Target, an N-acetyltransferase family protein from Serratia: MSGSNALSCQVAEVDGLLVGFQALSADDALPPDTADIATFSRLSPKVRGVGSALFPATLAAAKSHGFKHINATIRADNVGGLAYYHKMGFRDYDRLPQVPLSDGTPVDRIKKRFSV
Parent antibody Fv, heavy-chain and light-chain variable domains: VH: QVQLVQSGAEVKKPGSSVKVSCKASGYDFTDHILHWVRQAPGQGLEWIGYIIIRYKSTEYNQNFKDKATITADESTNTAYMELSSLRSEDTAFYFCARSNGNAFYWGQGTTVTVSS VL: DIQLTQSPSSLSASVGDRVTMSCKSSQSLYRSKYGKNDLAWYQQKPGKAPKLLIYWADTLESGVPSRFSGSGSGTDFTLTISSLQPEDIATYYCHQYLRRQTFGGGTKLEIK

The predicted pose of the binder on its target:
Amino acid sequence: MSGSNALSCQVAEVDGLLVGFQALSADDALPPDTADIATFSRLSPKVRGVGSALFPATLAAAKSHGFKHINATIRADNVGGLAYYHKMGFRDYDRLPQVPLSDGTPVDRIKKRFSV
Amino acid sequence: QVQLVQSGAEVKKPGSSVKVSCKASGYDFTDHILHWVRQAPGQGLEWIGYIIIRYKSTEYNQNFKDKATITADESTNTAYMELSSLRSEDTAFYFCARSNGNAFYWGQGTTVTVSS
Amino acid sequence: DIQLTQSPSSLSASVGDRVTMSCKSSQSLYRSKYGKNDLAWYQQKPGKAPKLLIYWADTLESGVPSRFSGSGSGTDFTLTISSLQPEDIATYYCHQYLRRQTFGGGTKLEIK
């Protein structure tokens, strides 16, 4: 996701410092009734629960745009991300094998879906 | 080891229907998309549609919206495709295929012959 | 829907020849998010299911002979067999999986 065309971007700040964000975007590879989600939280300083705090507003934005589903595509080695989306109610529905990282290392990605 | 075992050959009369099964093993059935593809004798491959097993969500090629119905039974790890109002031009090999997000793992194919 | 046009529709070559075949897409298959193209190549022999050769346009599937290679980006893609073998007699299909799965019309390869 390039990030420049987000349909919604919820941000979290602590004392004026950005500690994370959660964005929705459209993606041509997804059905038109499905939004794509990305969640970022700062590693230093680490603030827990950022994604969980942002998700109610993100879900409200998905509803207001008429989306029926939210897609999350997560690296298979991102244990924290996989656990986070599962906790929010996302479940696996497909897998992308051997997607290269910026250094060329192939990593599987897991597709999860949330029903709005 | 991923296996998709399809039901046997069918001979049908015009105007009838047929239901082809695809039993999956060697992977978590609900974690992957399952597709159906048709190949008329001596012709190329034509995508019919898919089902997201966990959510029972389907999407069809426009040419098959009123022809094919894709379903799944999680208790038996079996997907189905029903073709209605059969005509002679529906005579083809029908394949189920598990998506790996970028590649298909194919069943052995099922011949459906429609003749009077 | 994304259309794939393969050329030539049939091809005849001798054992040991370098063989190339083309797949053109009506839309770009490049996914900048992953730096890859959503294109696969399959080999199909009569009466058999298609067999995966190449995915991501240029990545060789495990167990496929190294004489097979894929190249191209965006809308123009090529499958190459560097030294044709007798067992390579088949029909070859390209497949886009960016959106709503489509296949090319195929290139039938015969040995002279």

Enzymes of this family transfer an acetyl group from acetyl-CoA to an amine. Residues are numbered sequentially along each chain as shown, not by an antibody scheme. All structures and binding effects described here are computed by a model, not measured.

The site combines a β-sheet surface with neighboring loops. On the target, the strand from R91 to L96 alternates basic and acidic side chains, with an aromatic residue, Y93, among them. R113 and S115 lie beside it, P97 to P100 form a proline-containing edge, and D27, D28, D33 and D36 make a second region acidic.

In the parent sequence, the heavy chain covers the strand. In CDR-H1, the backbones of D31, H32 and I33 hydrogen-bond to the target backbone at Y93 and D94, and D31 also sits near the like-charged D92. In CDR-H2, I52 packs on Y93, while R54 and Y55 reach R91, D92 and R113. In CDR-H3, N100 and N102 pack on P97, and the G101 backbone pairs with that of R95. The light chain covers the remainder: K33 forms a salt bridge with D36, Y34 packs on L96, V99 and R109, K36 packs on P100, and L98 and R99 lie against A29.

### Mutant 1: heavy-chain H32→Q + I33→L + Y55→T, light-chain Y34→W

Heavy-chain H32 and I33 pair with Y93 through their backbones, and I33 also packs on Y93 and D94. The heavy-chain Y55 side chain hydrogen-bonds to the backbones of R91 and R113 and packs on R113. Light-chain Y34 packs on L96, V99 and R109.

With these four mutations, binding is predicted to weaken greatly, and the parent sequence is retained. The model gives no dependable placement for the mutant, so its contacts cannot be read. One plausible contributor is heavy-chain Y55→T, which exchanges a broad aromatic ring for a small side chain, but the mutations are not separated.

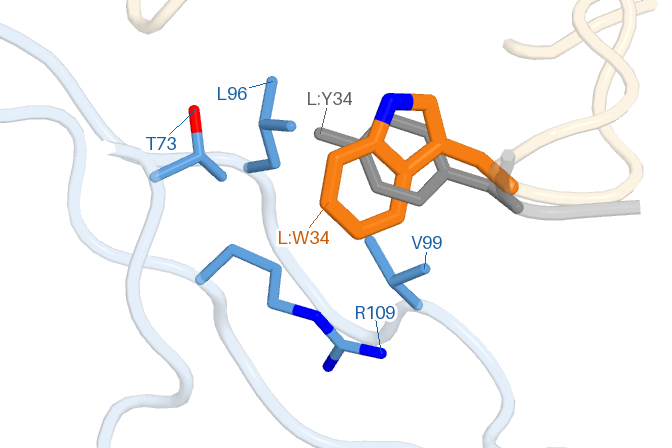
Light-chain Y34→W near target residues T73, L96, V99 and R109, with the old side chain in gray, the new one in orange and the target in blue. The close-ups each come from a single predicted structure, whose polar contacts are dashed; the text counts only contacts that most of the models share.

### Mutant 2: heavy-chain I33→T + Y50→I, light-chain W56→F + L98→F

Heavy-chain I33 is the CDR-H1 residue that pairs with and packs on Y93. Heavy-chain Y50 makes only slight contact with P31, light-chain W56 grazes P97, Q98 and V99, and light-chain L98 packs on A29.

If the binder undergoes these mutations, its complex with the target is predicted to form less readily, so the parent sequence stands. The modelled binder settles elsewhere on the target: heavy-chain T33 now hydrogen-bonds to and packs on D15, I50 lies near L17, and neither light-chain phenylalanine keeps a lasting contact. The replacement of greasy I33 by a smaller, polar residue may favor this shift, though any of the four could contribute.

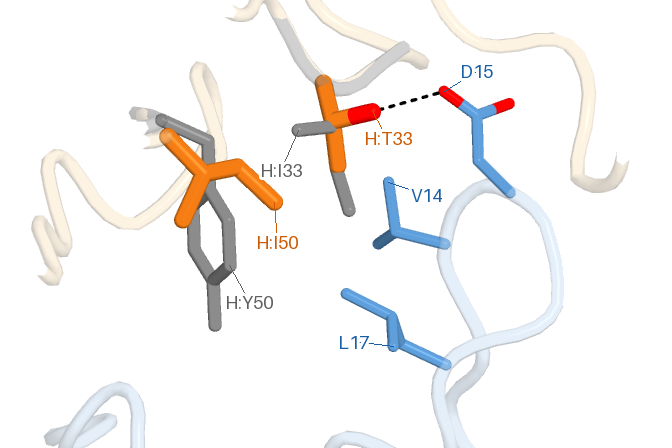
Heavy-chain I33→T and Y50→I near target residues V14, D15 and L17, with the old binder laid onto the new pose.

### Mutant 3: heavy-chain Y55→L + N100→S, light-chain Y34→T

Heavy-chain Y55 again offers its ring to R113 and its hydrogen bonds to the backbones of R91 and R113. Heavy-chain N100 packs on P97, and light-chain Y34 covers L96, V99 and R109.

The effect of this combination on binding is predicted to be strongly detrimental, and the parent sequence does not change. No reliable arrangement of the complex emerges. Two aromatic side chains are lost together, which probably strips packing from both halves of the interface; the share of each is unknown.

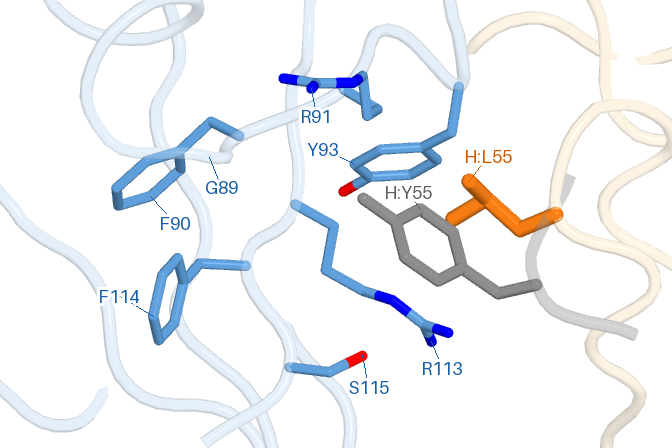
Heavy-chain Y55→L near target residues G89, F90, R91, Y93, R113, F114 and S115.

### Mutant 4: heavy-chain I33→S + S99→R, light-chain Y55→H + R99→T

Heavy-chain I33 packs on Y93 and D94, while S99, in CDR-H3, only brushes D94. Light-chain Y55, a framework residue, has no lasting contact, and light-chain R99 packs on A29 and L30.

With these mutations, binding is predicted to weaken greatly, leaving the parent sequence in place. The model cannot settle on a position for the mutant. Light-chain R99→T removes a positive charge near the target's acidic loop, a possible cost, but nothing here isolates it.

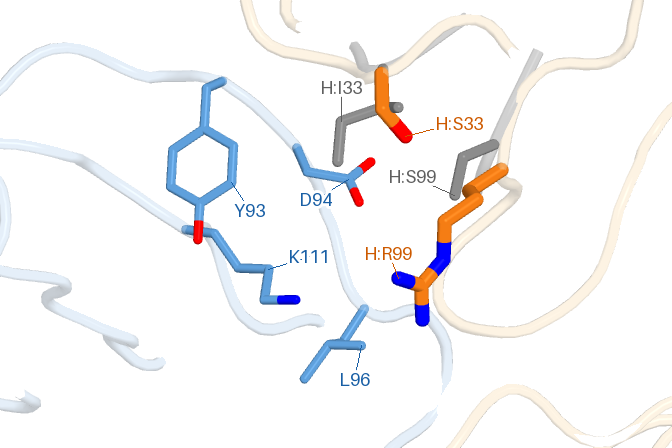
Heavy-chain I33→S and S99→R near target residues Y93, D94, L96 and K111, with the mutant laid onto the earlier pose.

### Mutant 5: heavy-chain R54→Y + Y55→F + N102→G, light-chain R99→K

Heavy-chain R54 packs on R91 and hydrogen-bonds to the backbone of D92. Its neighbor Y55 contacts R91 and R113, and N102 packs on P97. Light-chain R99 lies on A29 and L30.

If the binder undergoes these mutations, its complex with the target is predicted to form more readily, and this mutant becomes the parent sequence. Heavy-chain Y54 still packs on R91, F55 packs on both R91 and R113, and G102 has no steady contact. Light-chain K99 moves to D28, Y55 gains packing on P97, and L98 lets go of A29. Removing an arginine from beside R91 may relieve repulsion between like charges, but the four mutations share the credit.

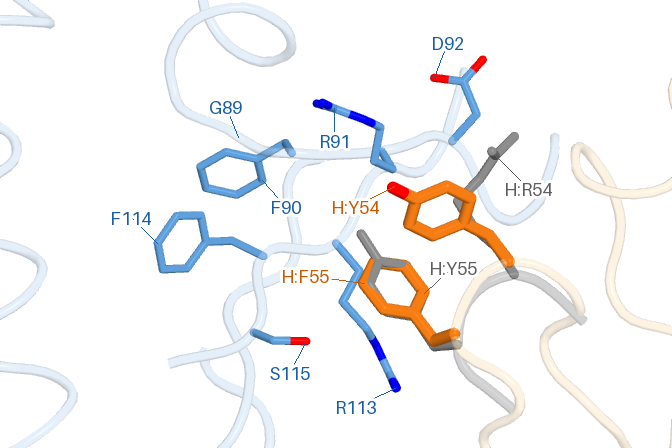
Heavy-chain R54→Y and Y55→F near target residues G89, F90, R91, D92, R113, F114 and S115.

### Mutant 6: heavy-chain I33→E

In the parent sequence, heavy-chain I33 pairs with the backbone of Y93 and packs on Y93 and D94. The mutation replaces a greasy side chain with an acidic one.

The effect of I33→E on binding is predicted to be favorable, and the mutant is carried forward as the parent sequence. E33 keeps the backbone pairing and the packing, although its charge now sits near the like-charged D94. Around it, heavy-chain H32 gains a hydrogen bond to D94, I52 packs on R113, and F55 extends to S115. These neighboring gains may outweigh the unfavorable charge pairing; the contacts of E33 alone do not explain the result.

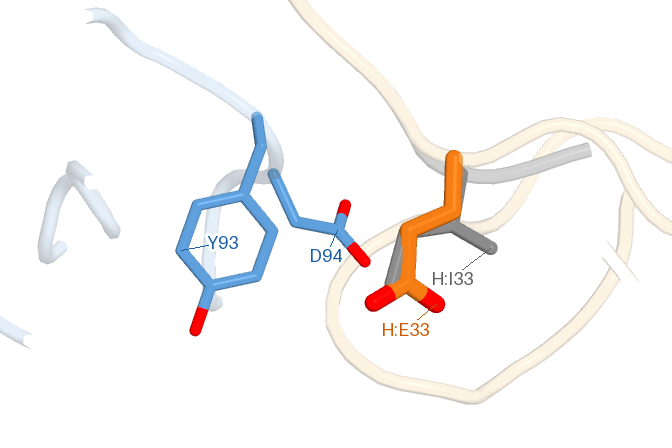
Heavy-chain I33→E near target residues Y93 and D94.

### Mutant 7: heavy-chain D31→N + Y54→F + F55→Y, light-chain Y34→W

Heavy-chain D31 lies near D92 and pairs through its backbone with D94. Heavy-chain Y54 packs on R91, and F55 on R91, R113 and S115. Light-chain Y34 packs on L96, V99 and R109.

With these mutations, binding is predicted to weaken, and the parent sequence is kept. Yet the old contacts survive: N31 packs on D92, F54 remains on R91, Y55 adds a hydrogen bond to the backbone of R113, and light-chain W34 also reaches T73. The contacts therefore do not account for the loss, and they show that added contacts need not mean stronger predicted binding.

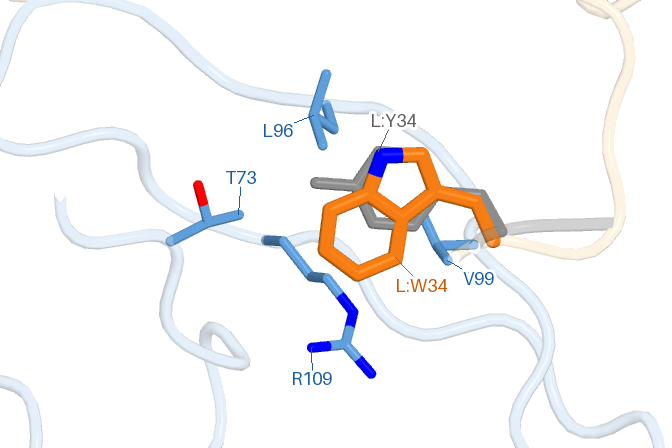
Light-chain Y34→W near target residues T73, L96, V99 and R109.

### Mutant 8: heavy-chain Y54→W + G101→I + G102→Y

Heavy-chain Y54 packs on R91. In CDR-H3, the G101 backbone hydrogen-bonds to D94 and pairs with the backbone of R95, while G102 lies close to D94 with little real contact.

If the binder undergoes these mutations, its complex with the target is predicted to form far less readily, so the parent sequence remains. The modelled complex loses any trustworthy geometry. Bulky side chains replace two glycines where the loop runs close to the strand, and crowding is a likely cause, though Y54→W is not excluded.

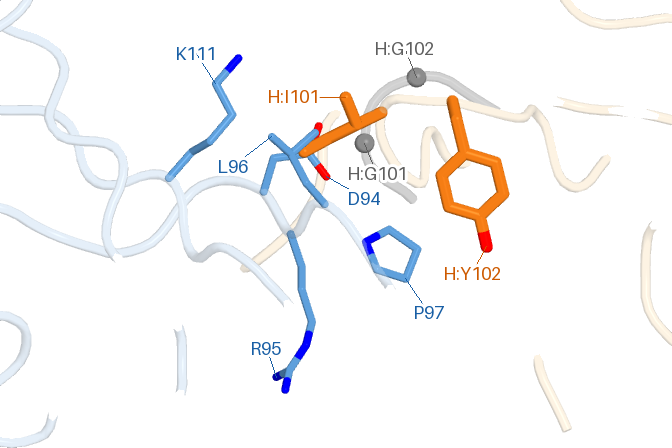
Heavy-chain G101→I and G102→Y near target residues D94, R95, L96, P97 and K111.

### Mutant 9: light-chain K36→Q

Light-chain K36, in CDR-L1, packs on P100. Glutamine is also polar but carries no charge.

The effect of K36→Q on binding is predicted to be detrimental, and the parent sequence is unchanged. Q36 still packs on P100. Elsewhere, heavy-chain H32 touches R95, and light-chain Y34 and W56 gain T73 and P97, but heavy-chain S57 loses its hydrogen bond to R113. The lost positive charge may matter on a target surface with several acidic residues, although no direct charge contact is seen at this position.

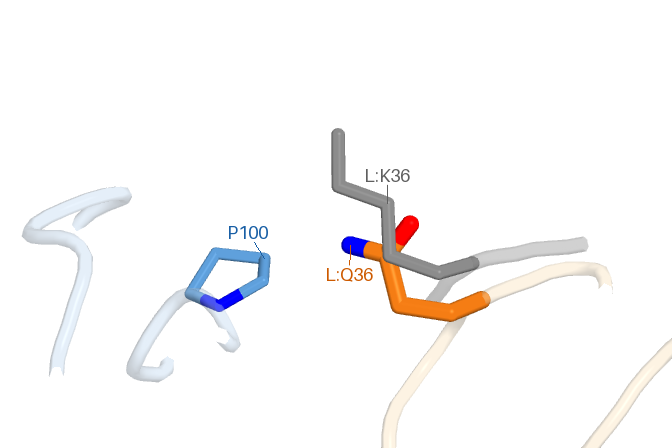
Light-chain K36→Q near target residue P100.

### Mutant 10: heavy-chain I52→Q + S99→N + N100→R, light-chain Y55→R

Heavy-chain I52 packs on Y93 and R113, S99 hydrogen-bonds to D94, and N100 packs on P97. Light-chain Y55 packs on P97 and hydrogen-bonds to Q98.

With these mutations, binding is predicted to weaken greatly; the parent sequence holds its place. The mutant has no well-defined modelled pose. I52→Q puts a polar group where a greasy side chain packs, a plausible cost, but three other contact residues change with it.

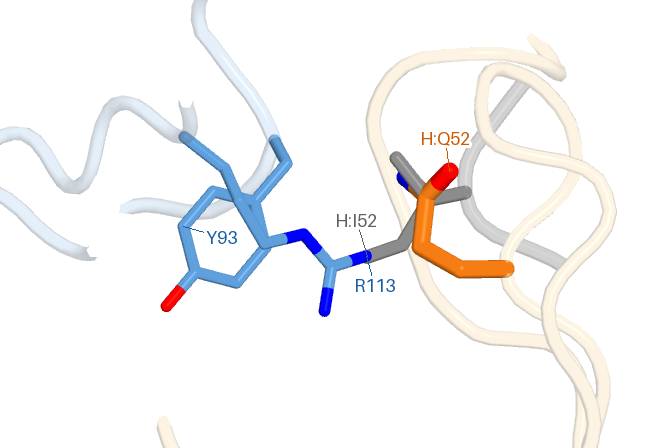
Heavy-chain I52→Q near target residues Y93 and R113.

### Mutant 11: heavy-chain L34→I, light-chain K33→R + L98→N

Heavy-chain L34 has no lasting target contact. Light-chain K33 forms a salt bridge with D36, and light-chain L98 only skims A29.

If the binder undergoes these mutations, its complex with the target is predicted to form less readily, and the parent sequence persists. Light-chain R33 bridges both D27 and D36, I34 remains out of contact, and N98 still only skims A29. Heavy-chain F55 loses its packing on S115. The contacts give no clear reason for the decline, since the charge pairing itself looks intact.

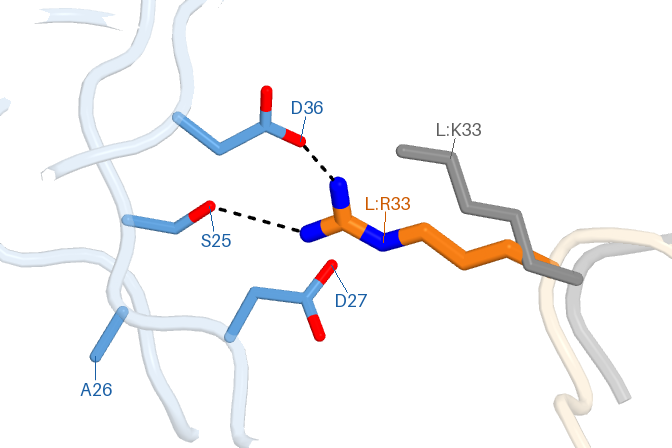
Light-chain K33→R near target residues S25, A26, D27 and D36.

### Mutant 12: heavy-chain H32→Y + F55→Y, light-chain L98→N

Heavy-chain H32 hydrogen-bonds to D94, F55 packs on R91, R113 and S115, and light-chain L98 lies near A29.

The effect of this combination on binding is predicted to be strongly detrimental, and the parent sequence is again retained. The interface can no longer be modelled with confidence. Mutants 7 and 11 include F55→Y and L98→N, respectively, and both keep a readable interface, so suspicion falls on H32→Y, perhaps because tyrosine is larger. This remains an inference across different combinations.

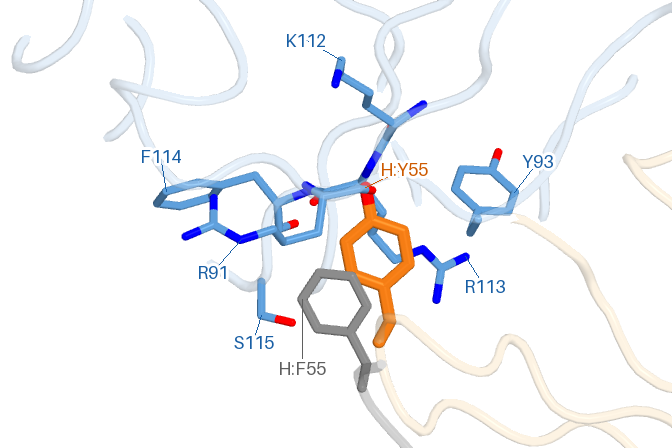
Heavy-chain F55→Y near target residues R91, Y93, K112, R113, F114 and S115, with the mutant laid onto the earlier pose.

### Mutant 13: heavy-chain H32→G

This mutation stands alone. It removes the whole side chain of heavy-chain H32, which hydrogen-bonds to D94 in the parent sequence.

With H32→G, binding is predicted to weaken greatly, and the parent sequence stays as it is. The model finds no secure placement for the mutant. Glycine cannot supply a side-chain hydrogen bond to D94, which likely contributes to the loss.

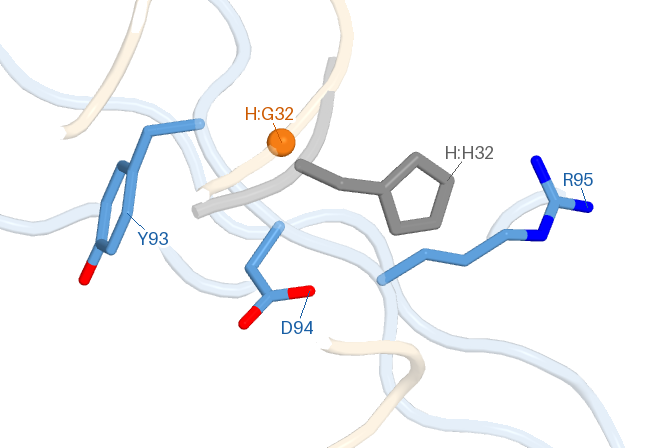
Heavy-chain H32→G near target residues Y93, D94 and R95, with the mutant laid onto the earlier pose.

### Mutant 14: heavy-chain S57→D, light-chain D38→M + Q101→Y

Heavy-chain S57, in CDR-H2, hydrogen-bonds to R113. Light-chain D38 and Q101 have no steady contact with the target.

If the binder undergoes these mutations, its complex with the target is predicted to form more readily, and the mutant becomes the parent sequence. Heavy-chain D57 forms a salt bridge with R113, while light-chain M38 and Y101 remain out of contact. Heavy-chain E59 now lies near the like-charged D33, and light-chain Y34 loses its packing on R109. The opposite charges of D57 and R113 offer the clearest explanation, but the light-chain mutations are not ruled out.

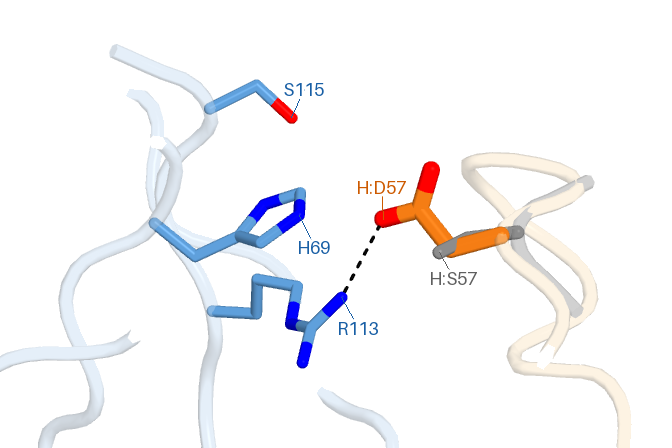
Heavy-chain S57→D near target residues H69, R113 and S115.

### Mutant 15: heavy-chain S99→T

Heavy-chain S99 hydrogen-bonds to D94. Threonine keeps the hydroxyl group and adds a methyl group.

The effect of S99→T on binding is predicted to be detrimental, so the parent sequence is not replaced. T99 preserves the hydrogen bond to D94, but the nearby G101 backbone loses its own. The added bulk may disturb the close fit of CDR-H3.

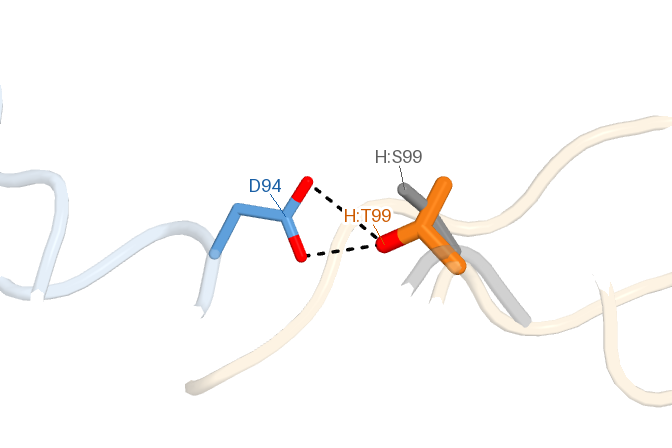
Heavy-chain S99→T near target residue D94.

### Mutant 16: heavy-chain F55→Q + S99→N, light-chain Y34→D

Heavy-chain F55 packs on R91, R113 and S115, and S99 hydrogen-bonds to D94. Light-chain Y34 packs on L96 and V99.

With these mutations, binding is predicted to weaken greatly, and the parent sequence is preserved. The mutant's contacts cannot be assigned reliably. Both aromatic anchors give way to polar side chains, which probably costs packing, but S99→N may add to the damage.

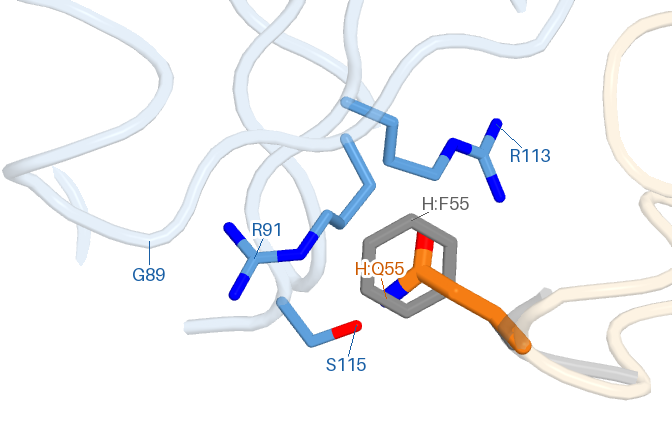
Heavy-chain F55→Q near target residues G89, R91, R113 and S115, with the mutant laid onto the earlier pose.

### Mutant 17: heavy-chain F55→L + D57→E + G101→H, light-chain Y34→R

Heavy-chain F55 packs on R91, R113 and S115, D57 forms its salt bridge with R113, and the G101 backbone bonds to D94 and R95. Light-chain Y34 packs on L96 and V99.

If the binder undergoes these mutations, its complex with the target is predicted to form far less readily, and the parent sequence is unaltered. No convincing pose is obtained. Loss of aromatic packing at both F55 and Y34 is a reasonable suspect, but D57→E and G101→H change at the same time.

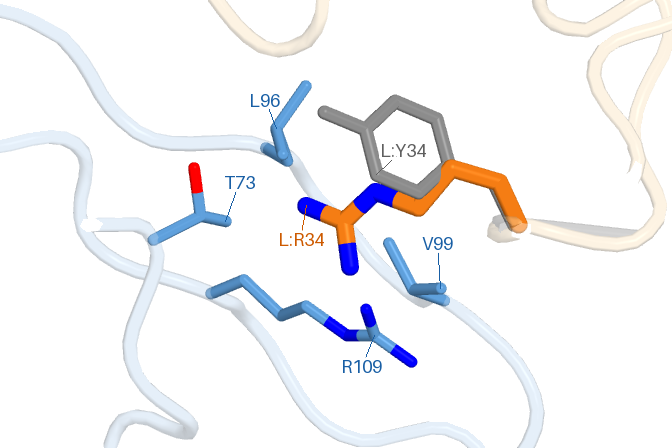
Light-chain Y34→R near target residues T73, L96, V99 and R109, with the mutant laid onto the earlier pose.

### Final sequence

The best design is mutant 14, which also carries the mutations of mutants 5 and 6. It is predicted to bind far better than the starting antibody, with a confidently modelled interface.

Final antibody Fv, heavy-chain and light-chain variable domains: VH: QVQLVQSGAEVKKPGSSVKVSCKASGYDFTDHELHWVRQAPGQGLEWIGYIIIYFKDTEYNQNFKDKATITADESTNTAYMELSSLRSEDTAFYFCARSNGGAFYWGQGTTVTVSS VL: DIQLTQSPSSLSASVGDRVTMSCKSSQSLYRSKYGKNMLAWYQQKPGKAPKLLIYWADTLESGVPSRFSGSGSGTDFTLTISSLQPEDIATYYCHQYLKRYTFGGGTKLEIK

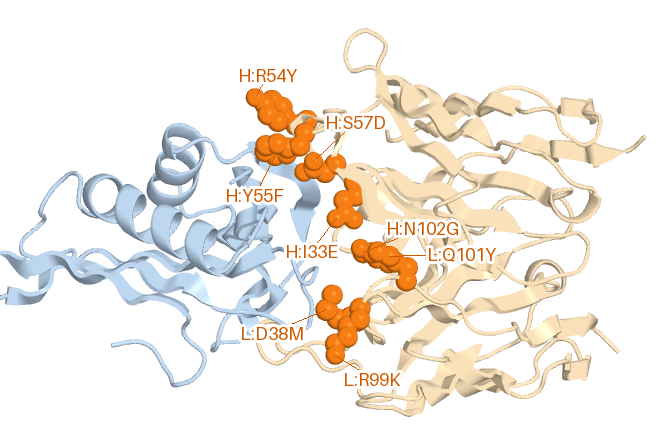
The whole final complex, with the target in pale blue, the binder in pale orange and the side chains that differ from the start as orange spheres.

### What this target wants from a binder

The predictions favor a heavy chain that lies along the R91 to R95 strand and a light chain that meets the acidic loops and the proline edge. In CDR-H1, H32 is the best-supported position: glycine alone is very costly, and combinations with glutamine or tyrosine also fail. At position 33, glutamate is favored on its own, despite its nearness to D94, whereas leucine, threonine and serine appear only in losing combinations.

In CDR-H2, position 55 favors an aromatic ring over R91 and R113. Phenylalanine is present in the best design, and threonine, leucine and glutamine occur only in combinations that fare far worse. Tyrosine at 54 accompanies a gain, while phenylalanine and tryptophan there do not. An acidic residue at 57 suits R113, and aspartate is the supported choice; glutamate is tested only among other changes.

In CDR-H3, the predictions favor small residues: serine at 99, where even threonine is costly, and glycine at 101, where bulk appears only in failed combinations.

On the light chain, lysine at 36 is favored over glutamine, and a basic residue at 33 pairs with D36, though arginine brings no evident benefit. Tyrosine at 34 is the safest choice beside L96 and V99, since every replacement sits in a losing combination. The main things to avoid are loss of the aromatic anchors, bulk in CDR-H3 and the assumption that more contacts guarantee stronger predicted binding.